# Changing a nanobody against a wasp nuclear receptor domain

The nanobody covers a surface of helices, an exposed strand and lysine-bearing loops on a nuclear receptor domain-containing protein from Vespinae.

Target: MGTGDRLLDILCGVCGDRSSGKHYGIYSCDGCSGFFKRSIHNHREYTCKAQGALKGRCPIDKTHRNQCRACRLAKCFKVKMNKEEEKVD

Starting nanobody: QVQLQESGGGLVQPGGSLRLSCAASGSIASINMLGWYRQPPGKQREWVATILGRSPRIYADSVKGRFAISRDNAKNTVYLQMNDLKPEDTAVYYCNAQDLYLDSWGQGTQVTVSS

This is the structural model for those sequences.
Amino acid sequence: MGTGDRLLDILCGVCGDRSSGKHYGIYSCDGCSGFFKRSIHNHREYTCKAQGALKGRCPIDKTHRNQCRACRLAKCFKVKMNKEEEKVD
Amino acid sequence: QVQLQESGGGLVQPGGSLRLSCAASGSIASINMLGWYRQPPGKQREWVATILGRSPRIYADSVKGRFAISRDNAKNTVYLQMNDLKPEDTAVYYCNAQDLYLDSWGQGTQVTVSS
Repeated sequence: MGTGDRLLDILCGVCGDRSSGKHYGIYSCDGCSGFFKRSIHNHREYTCKAQGALKGRCPIDKTHRNQCRACRLAKCFKVKMNKEEEKVD
Repeated sequence: QVQLQESGGGLVQPGGSLRLSCAASGSIASINMLGWYRQPPGKQREWVATILGRSPRIYADSVKGRFAISRDNAKNTVYLQMNDLKPEDTAVYYCNAQDLYLDSWGQGTQVTVSS
């Protein structure tokens, strides 16, 4: 990956993967925007299985974002993903 | 700033139920992360449940299916319905409100589950 590619990357506000554009009001990858969409449409309830200090605080990055759906969804709301802002630039 | 005050704690036998309330000093309608934490005796505070926006809810695995979080924006109140209580649920329970730069906590309410 060249230096020029890095300068052009807009990162997903949820997990830090490459963004595919604005979704739900923030730059996000297709994985996180799709996850948010499914979660709010299906009224999902998720559990966090982490123990100890990580309970409710699982790391959310490209390699770990699928390990805890509860923490991934919490991160989506923390960075202000919003159902009412589903627009394409 | 929002101020939070928990109530509804007490002594209950195993298998019993309690409903905790968290009254806010102002509107919670725009707050997207409202939750409950607990601190068992001699342990660190741990997360229990969060309601995200109006609808999605997330829970710690240890309380899944037994606890239910809800909010009533007209009353500026967050609730935690606790069913099938177990001795390991004994803790001080804290209400929390989070926004991008807001992290407000209540003073806590004691829940004791003992036969």

All structures and outcomes here are computed predictions, not measurements. Numbering runs sequentially along each chain, without an antibody scheme. Every step changes the nanobody and is compared with the incumbent, the best design so far.

## Step 1

What does S55G+Q98N do in CDR2 and CDR3?

Result: The pair is predicted to be neutral, so the starting design stays. Glycine lacks the hydroxyl of S55, and the hydrogen bond to target H43 disappears without evident cost. Position 98 only grazes target K78, before and after.

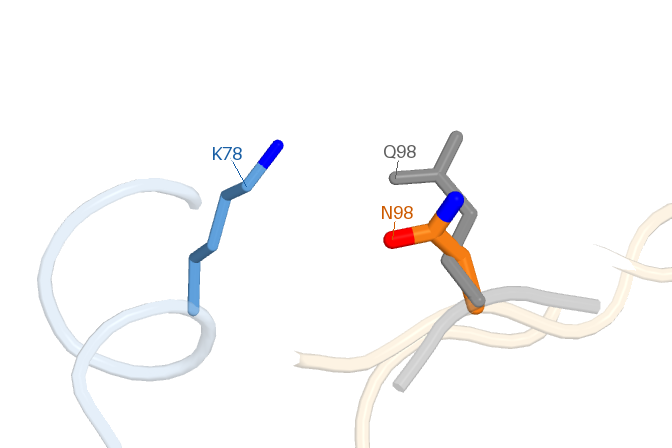
Q98N beside target K78, with the old side chain gray, the new one orange and target residues blue. These views use one predicted model apiece and draw its polar contacts as dashes; the text goes by what most predictions agree on, which may be fewer bonds.

## Step 2

How does P56A fare in CDR2?

Result: It is predicted to be deleterious and is dropped. P56 rests against target L73 and F77, whereas the alanine variant has no reliable pose. Proline's ring may supply useful packing or stiffness in this design.

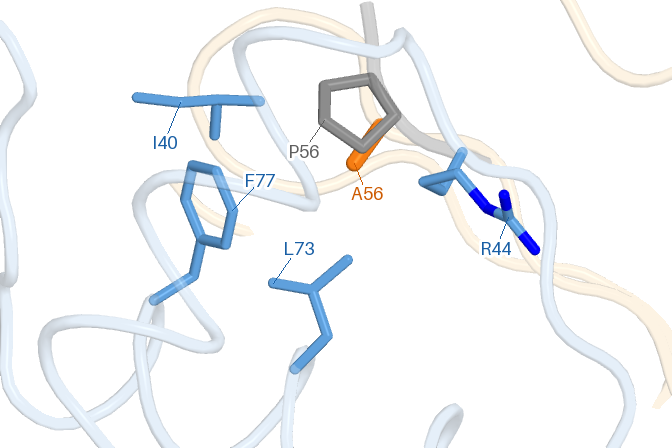
P56A overlaid on the earlier pose, with target I40, R44, L73 and F77.

## Step 3

What follows from M33F+D99Y, in CDR1 and CDR3?

Result: The prediction is strongly deleterious, and the incumbent stands. The aromatics replace a flexible methionine lying against target K78 and an aspartate salt-bridged to target K80. No dependable pose remains, and either change could be responsible.

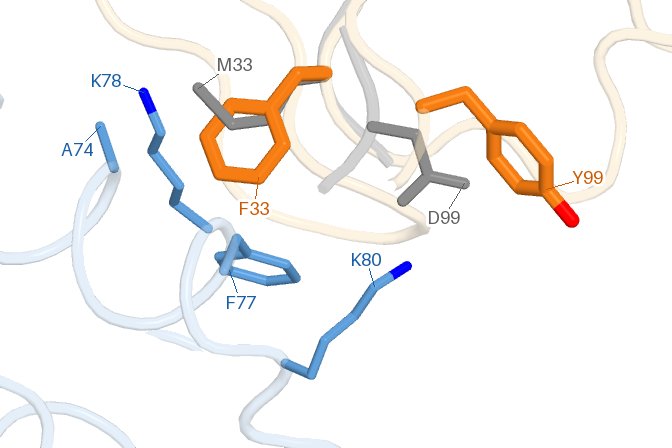
M33F+D99Y overlaid on the earlier pose, with target A74, F77, K78 and K80.

## Step 4

What happens with Y59M in CDR2?

Result: This change is predicted to be beneficial and gives a new incumbent. Methionine keeps the backbone hydrogen bonds to target Y46 and C48 and adds packing against target E45. Nearby, binder R57 gains a backbone bond to target R44, and binder I58 reaches target A74. The flexible side chain may let the strands settle together.

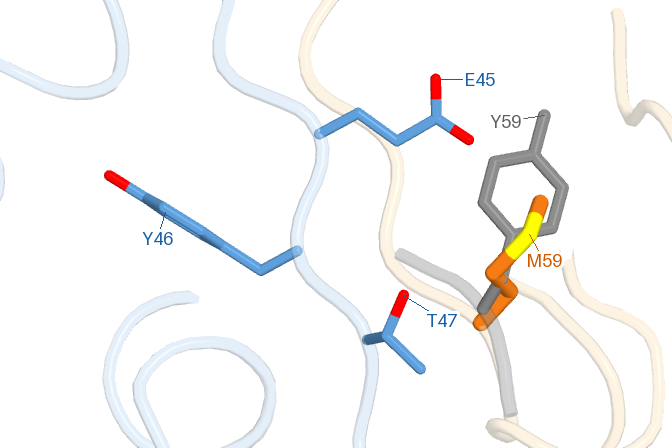
Y59M with target E45, Y46 and T47.

## Step 5

How does CDR2 respond to G53S+S55G?

Result: The pair is predicted to be strongly deleterious and is discarded. G53 skims target F77 and S55 bonds to target H43, but the variant cannot be placed confidently. Serine at 53 might strain the turn, though its effect is not isolated.

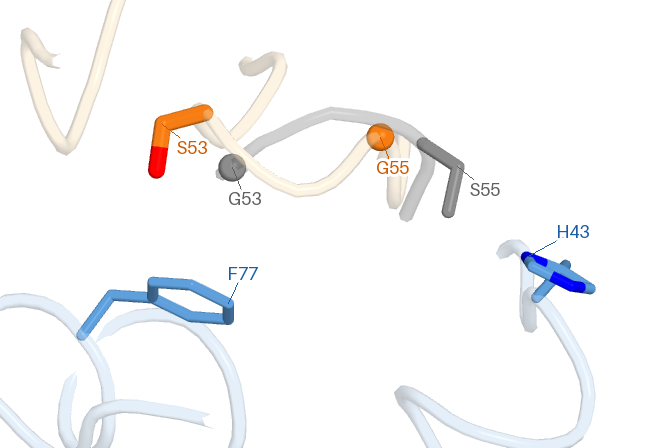
G53S+S55G overlaid on the earlier pose, with target H43 and F77.

## Step 6

What does I58P+M59F do to CDR2?

Result: A strongly deleterious effect is predicted, with no reliable pose, so M59 and I58 stay. Isoleucine packs against target A70 and A74, next to the backbone bonds of position 59. Proline suits strands poorly and could distort this pairing, although the two changes are not separated.

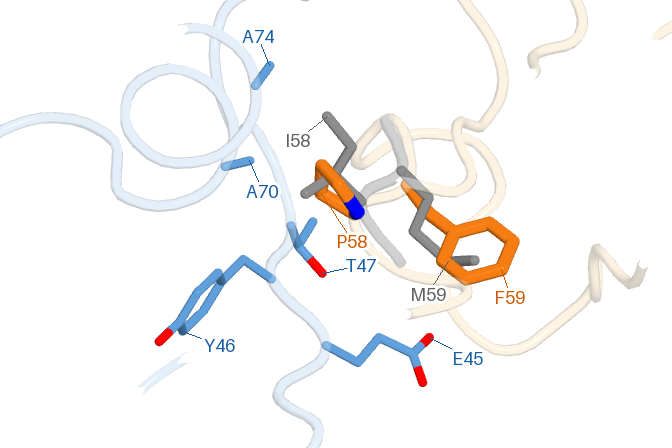
I58P+M59F overlaid on the earlier pose, with target E45, Y46, T47, A70 and A74.

## Step 7

How does L100D fare in CDR3?

Result: It is predicted to be strongly deleterious and is rejected. Leucine lies against target K80, and aspartate leaves the pose uncertain despite offering the opposite charge. It may be too short to replace that packing.

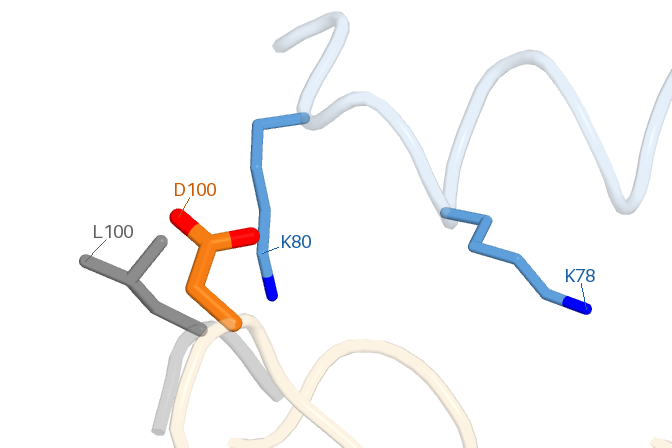
L100D overlaid on the earlier pose, with target K78 and K80.

## Step 8

What comes of S55G+M59Y in CDR2?

Result: The pair is predicted to be strongly deleterious, leaving the incumbent in place. It removes the serine that bonds to target H43 and the methionine that touches target E45. Undoing step 4 plausibly contributes, but the contacts do not explain why no confident pose survives.

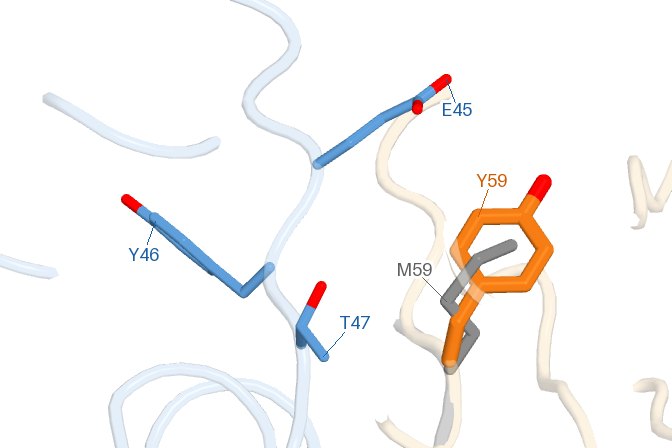
M59Y with target E45, Y46 and T47.

## Step 9

What does N32H+G53A+S55N+M59L do across CDR1 and CDR2?

Result: The set is predicted to be strongly deleterious and is dropped. It alters binder positions 32 and 53 beside target F77, 55 beside target H43, and 59 along the target strand. Without a trustworthy pose, no single cause emerges.

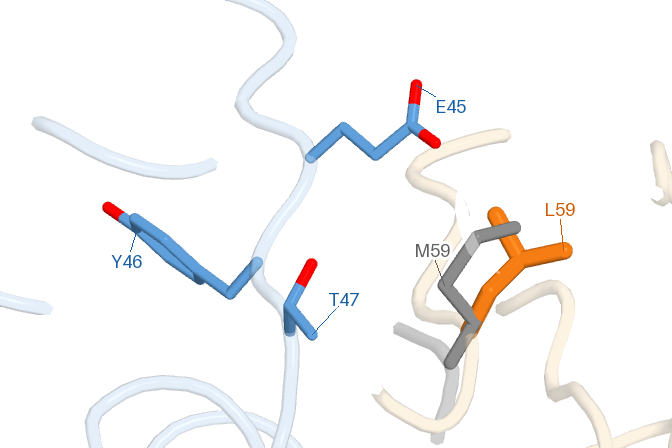
M59L overlaid on the earlier pose, with target E45, Y46 and T47.

## Step 10

How does S55R+I58L+M59L+L100I fare across CDR2 and CDR3?

Result: Strongly deleterious is the prediction, so none is kept. Bulky arginine replaces the serine at target H43, while the other changes reshape hydrophobic side chains touching target A70, A74, E45 and K80. The pose becomes unreliable, and the cause is unresolved.

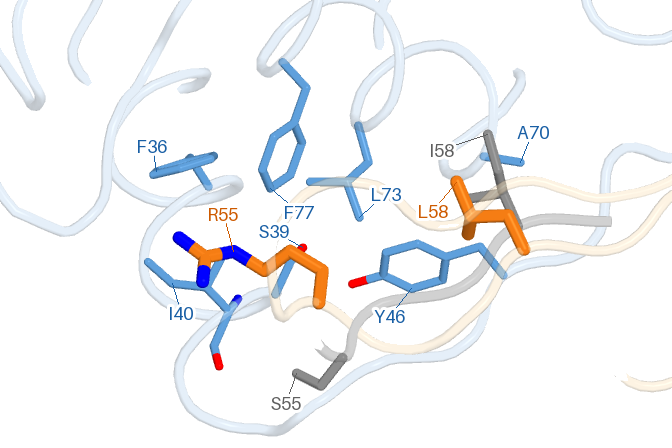
S55R+I58L overlaid on the earlier pose, with target residues including I40, Y46, A70, L73 and F77.

## Step 11

What happens with R54D+Q98E in CDR2 and CDR3?

Result: The pair is predicted to be beneficial and joins M59 in the new incumbent. R54 has no stable target partner, whereas D54 forms a salt bridge with target K83. Position 98 makes no lasting contact either way. Both changes add negative charge, which probably suits this lysine-rich surface, but neither is tested alone.

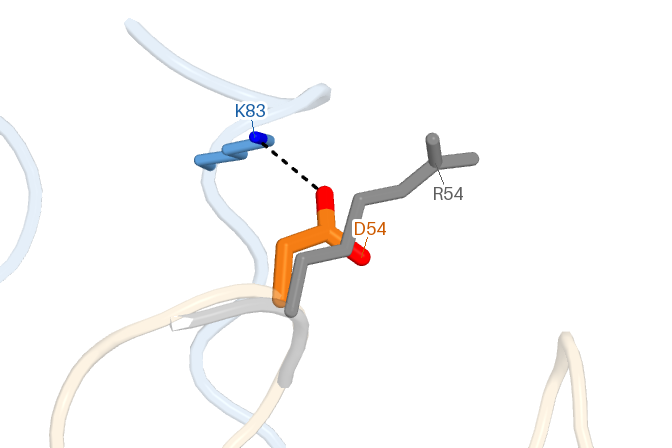
R54D with target K83.

## Step 12

What does P56D do in CDR2?

Result: The change is predicted to be deleterious, so proline stays. Aspartate trades contact with target I40 for target F77. Binder N32 gains a bond to the F77 backbone, but binder M33 leaves F77, and the links from binder D54 and S55 to target K83 and H43 vanish. A charge in this hydrophobic patch may displace the loop.

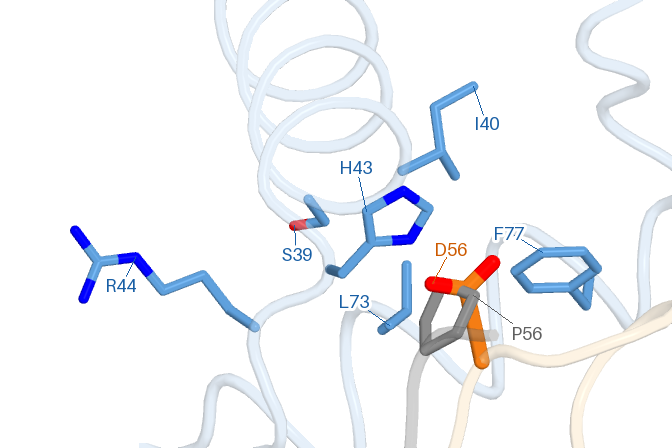
P56D with target residues including I40, H43, L73 and F77.

## Step 13

What follows from S30G+D54R+S55G+M59Y in CDR1 and CDR2?

Result: These changes are predicted to be strongly deleterious and are discarded. Contacts with target K83, H43 and E45 disappear from the changed positions, and binder R57 loses its backbone bonds to target R44 and Y46. New packing of binder P56 on target L73 and F77 apparently cannot compensate. Position 30 stays clear of the target.

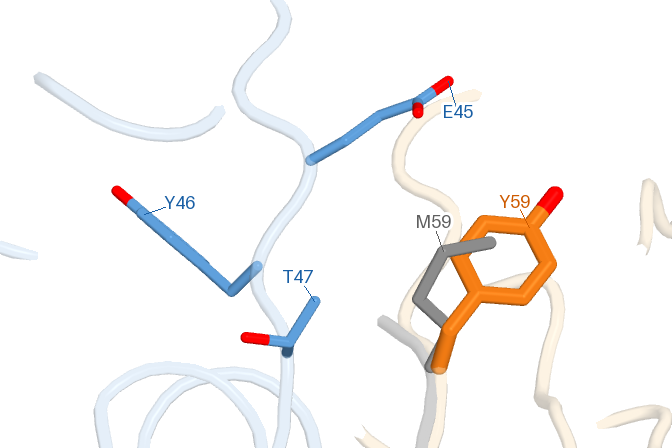
M59Y with target E45, Y46 and T47.

## Step 14

How does M33L fare in CDR1?

Result: It is predicted to be deleterious, and methionine remains. Leucine still touches target F77 and K78, and neighbouring binder residues gain contacts there. However, binder S55 leaves target H43 and binder P56 leaves target I40. The branched side chain may shift how the nanobody sits.

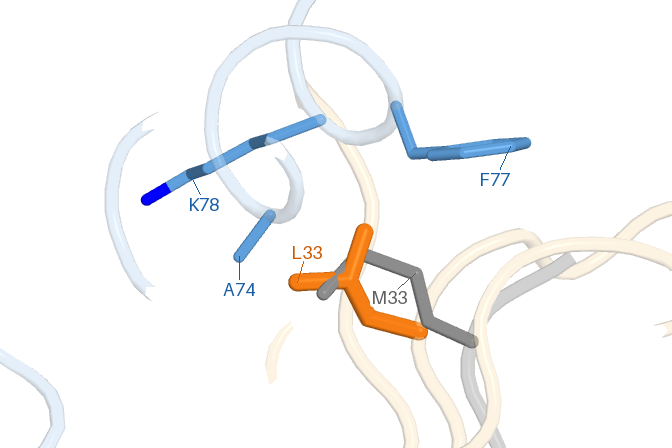
M33L with target A74, F77 and K78.

## Step 15

What does P56A do in the current incumbent?

Result: Here it is predicted to be neutral, so proline is retained. Alanine gives up packing on target I40 and only brushes target R44 and L73. The contrast with step 2 suggests that the changes adopted since then make the ring less important.

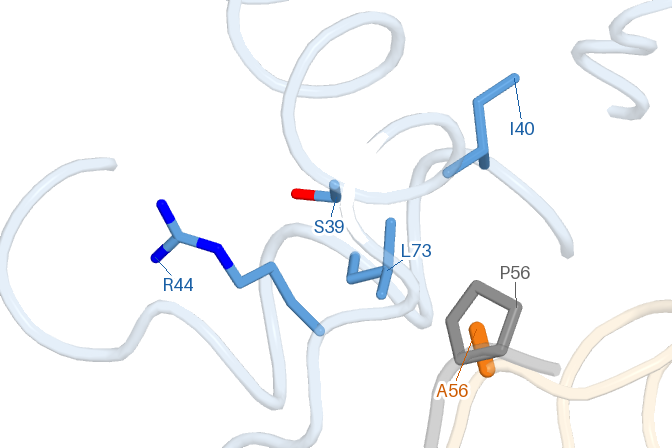
P56A with target S39, I40, R44 and L73.

## Step 16

What happens with L100M in CDR3?

Result: A deleterious effect is predicted, and leucine stays. Methionine packs against target K80, which leucine now only grazes, but binder M33 loses target F77 and binder D61 loses target T47. The local gain seems to cost contacts elsewhere.

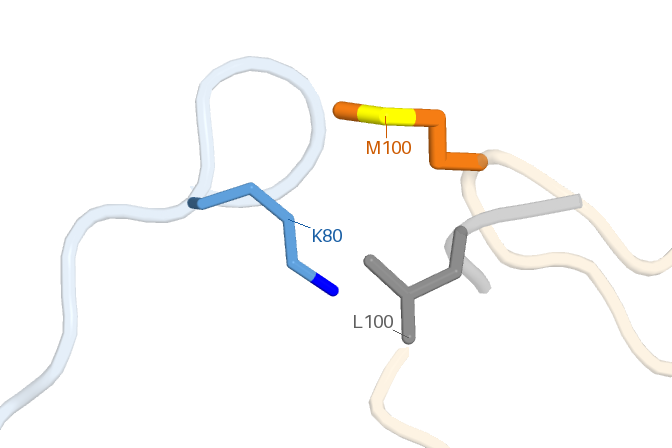
L100M with target K80.

## Step 17

How does M33E+D54E fare in CDR1 and CDR2?

Result: The pair is predicted to be strongly deleterious and is rejected, with no dependable pose. Glutamate puts a charge where methionine packs against target F77 and K78, and lengthens the acid paired with target K83. Lost hydrophobic packing is a plausible, unisolated cause.

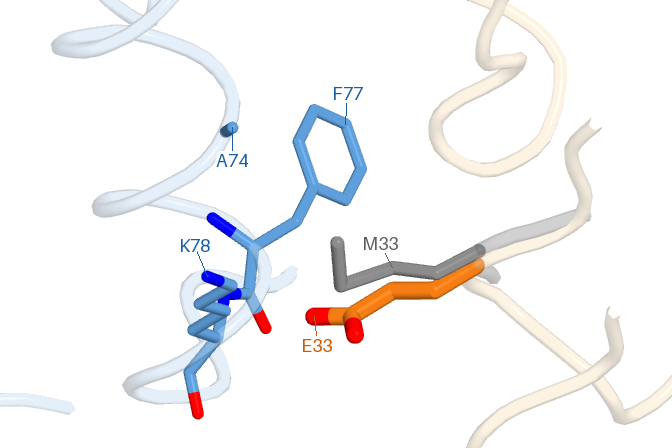
M33E overlaid on the earlier pose, with target A74, F77 and K78.

## Step 18

What does S30G+M59F+D99F+L100E do across the three CDRs?

Result: The set is predicted to be strongly beneficial and becomes the incumbent. F59 keeps the backbone bonds to target Y46 and C48 but no longer packs on E45. F99 gives up the salt bridge to target K80, which E100 merely brushes, and G30 makes no stable contact. Binder P56 gains target L73. These contacts do not explain so large a gain, and no single change can take the credit.

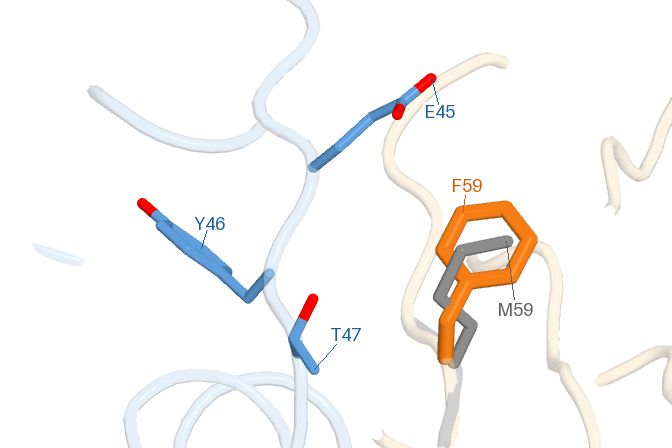
M59F with target E45, Y46 and T47.

## The best design

The design from step 18 is the best overall. It carries S30G+R54D+Y59F+Q98E+D99F+L100E and is predicted to be far better than the start, with a confidently modelled interface.

Final nanobody: QVQLQESGGGLVQPGGSLRLSCAASGSIAGINMLGWYRQPPGKQREWVATILGDSPRIFADSVKGRFAISRDNAKNTVYLQMNDLKPEDTAVYYCNAEFEYLDSWGQGTQVTVSS

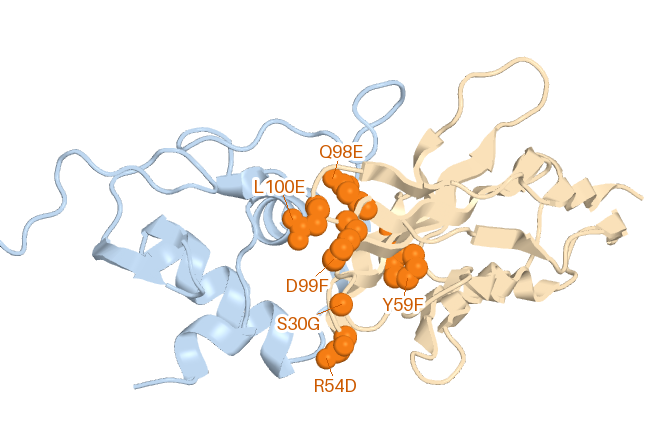
The final complex, with the target pale blue, the nanobody pale orange and side chains that differ from the start as orange spheres.

## What this target wants

The predictions favor a CDR2 whose R57 and position 59 pair backbone to backbone with target R44, Y46 and C48. At 59, methionine improves on tyrosine, and phenylalanine appears in the best design. The framework extends this contact, with W47 against target C48, K55 and G56, E46 paired with target K55, and D61 bonded to target C48, though these binder positions are never varied.

Hydrophobic M33, L52, P56 and I58 on the binder cover target I40, A70, L73, A74 and F77. Small, polar S55 meets target H43, although one variant tolerates its loss. At the edges, the predictions favor acids, with binder D54 pairing with target K83 and E98 with target K78. The salt bridge to target K80 appears dispensable.

The predictions disfavor leucine at 33, aspartate at 56, and aspartate or methionine at 100. Replacing G53, I58 or M33 within larger sets also fares badly, with less certain blame. Acids are favored only in particular places, and a change's predicted effect can depend on the design that receives it.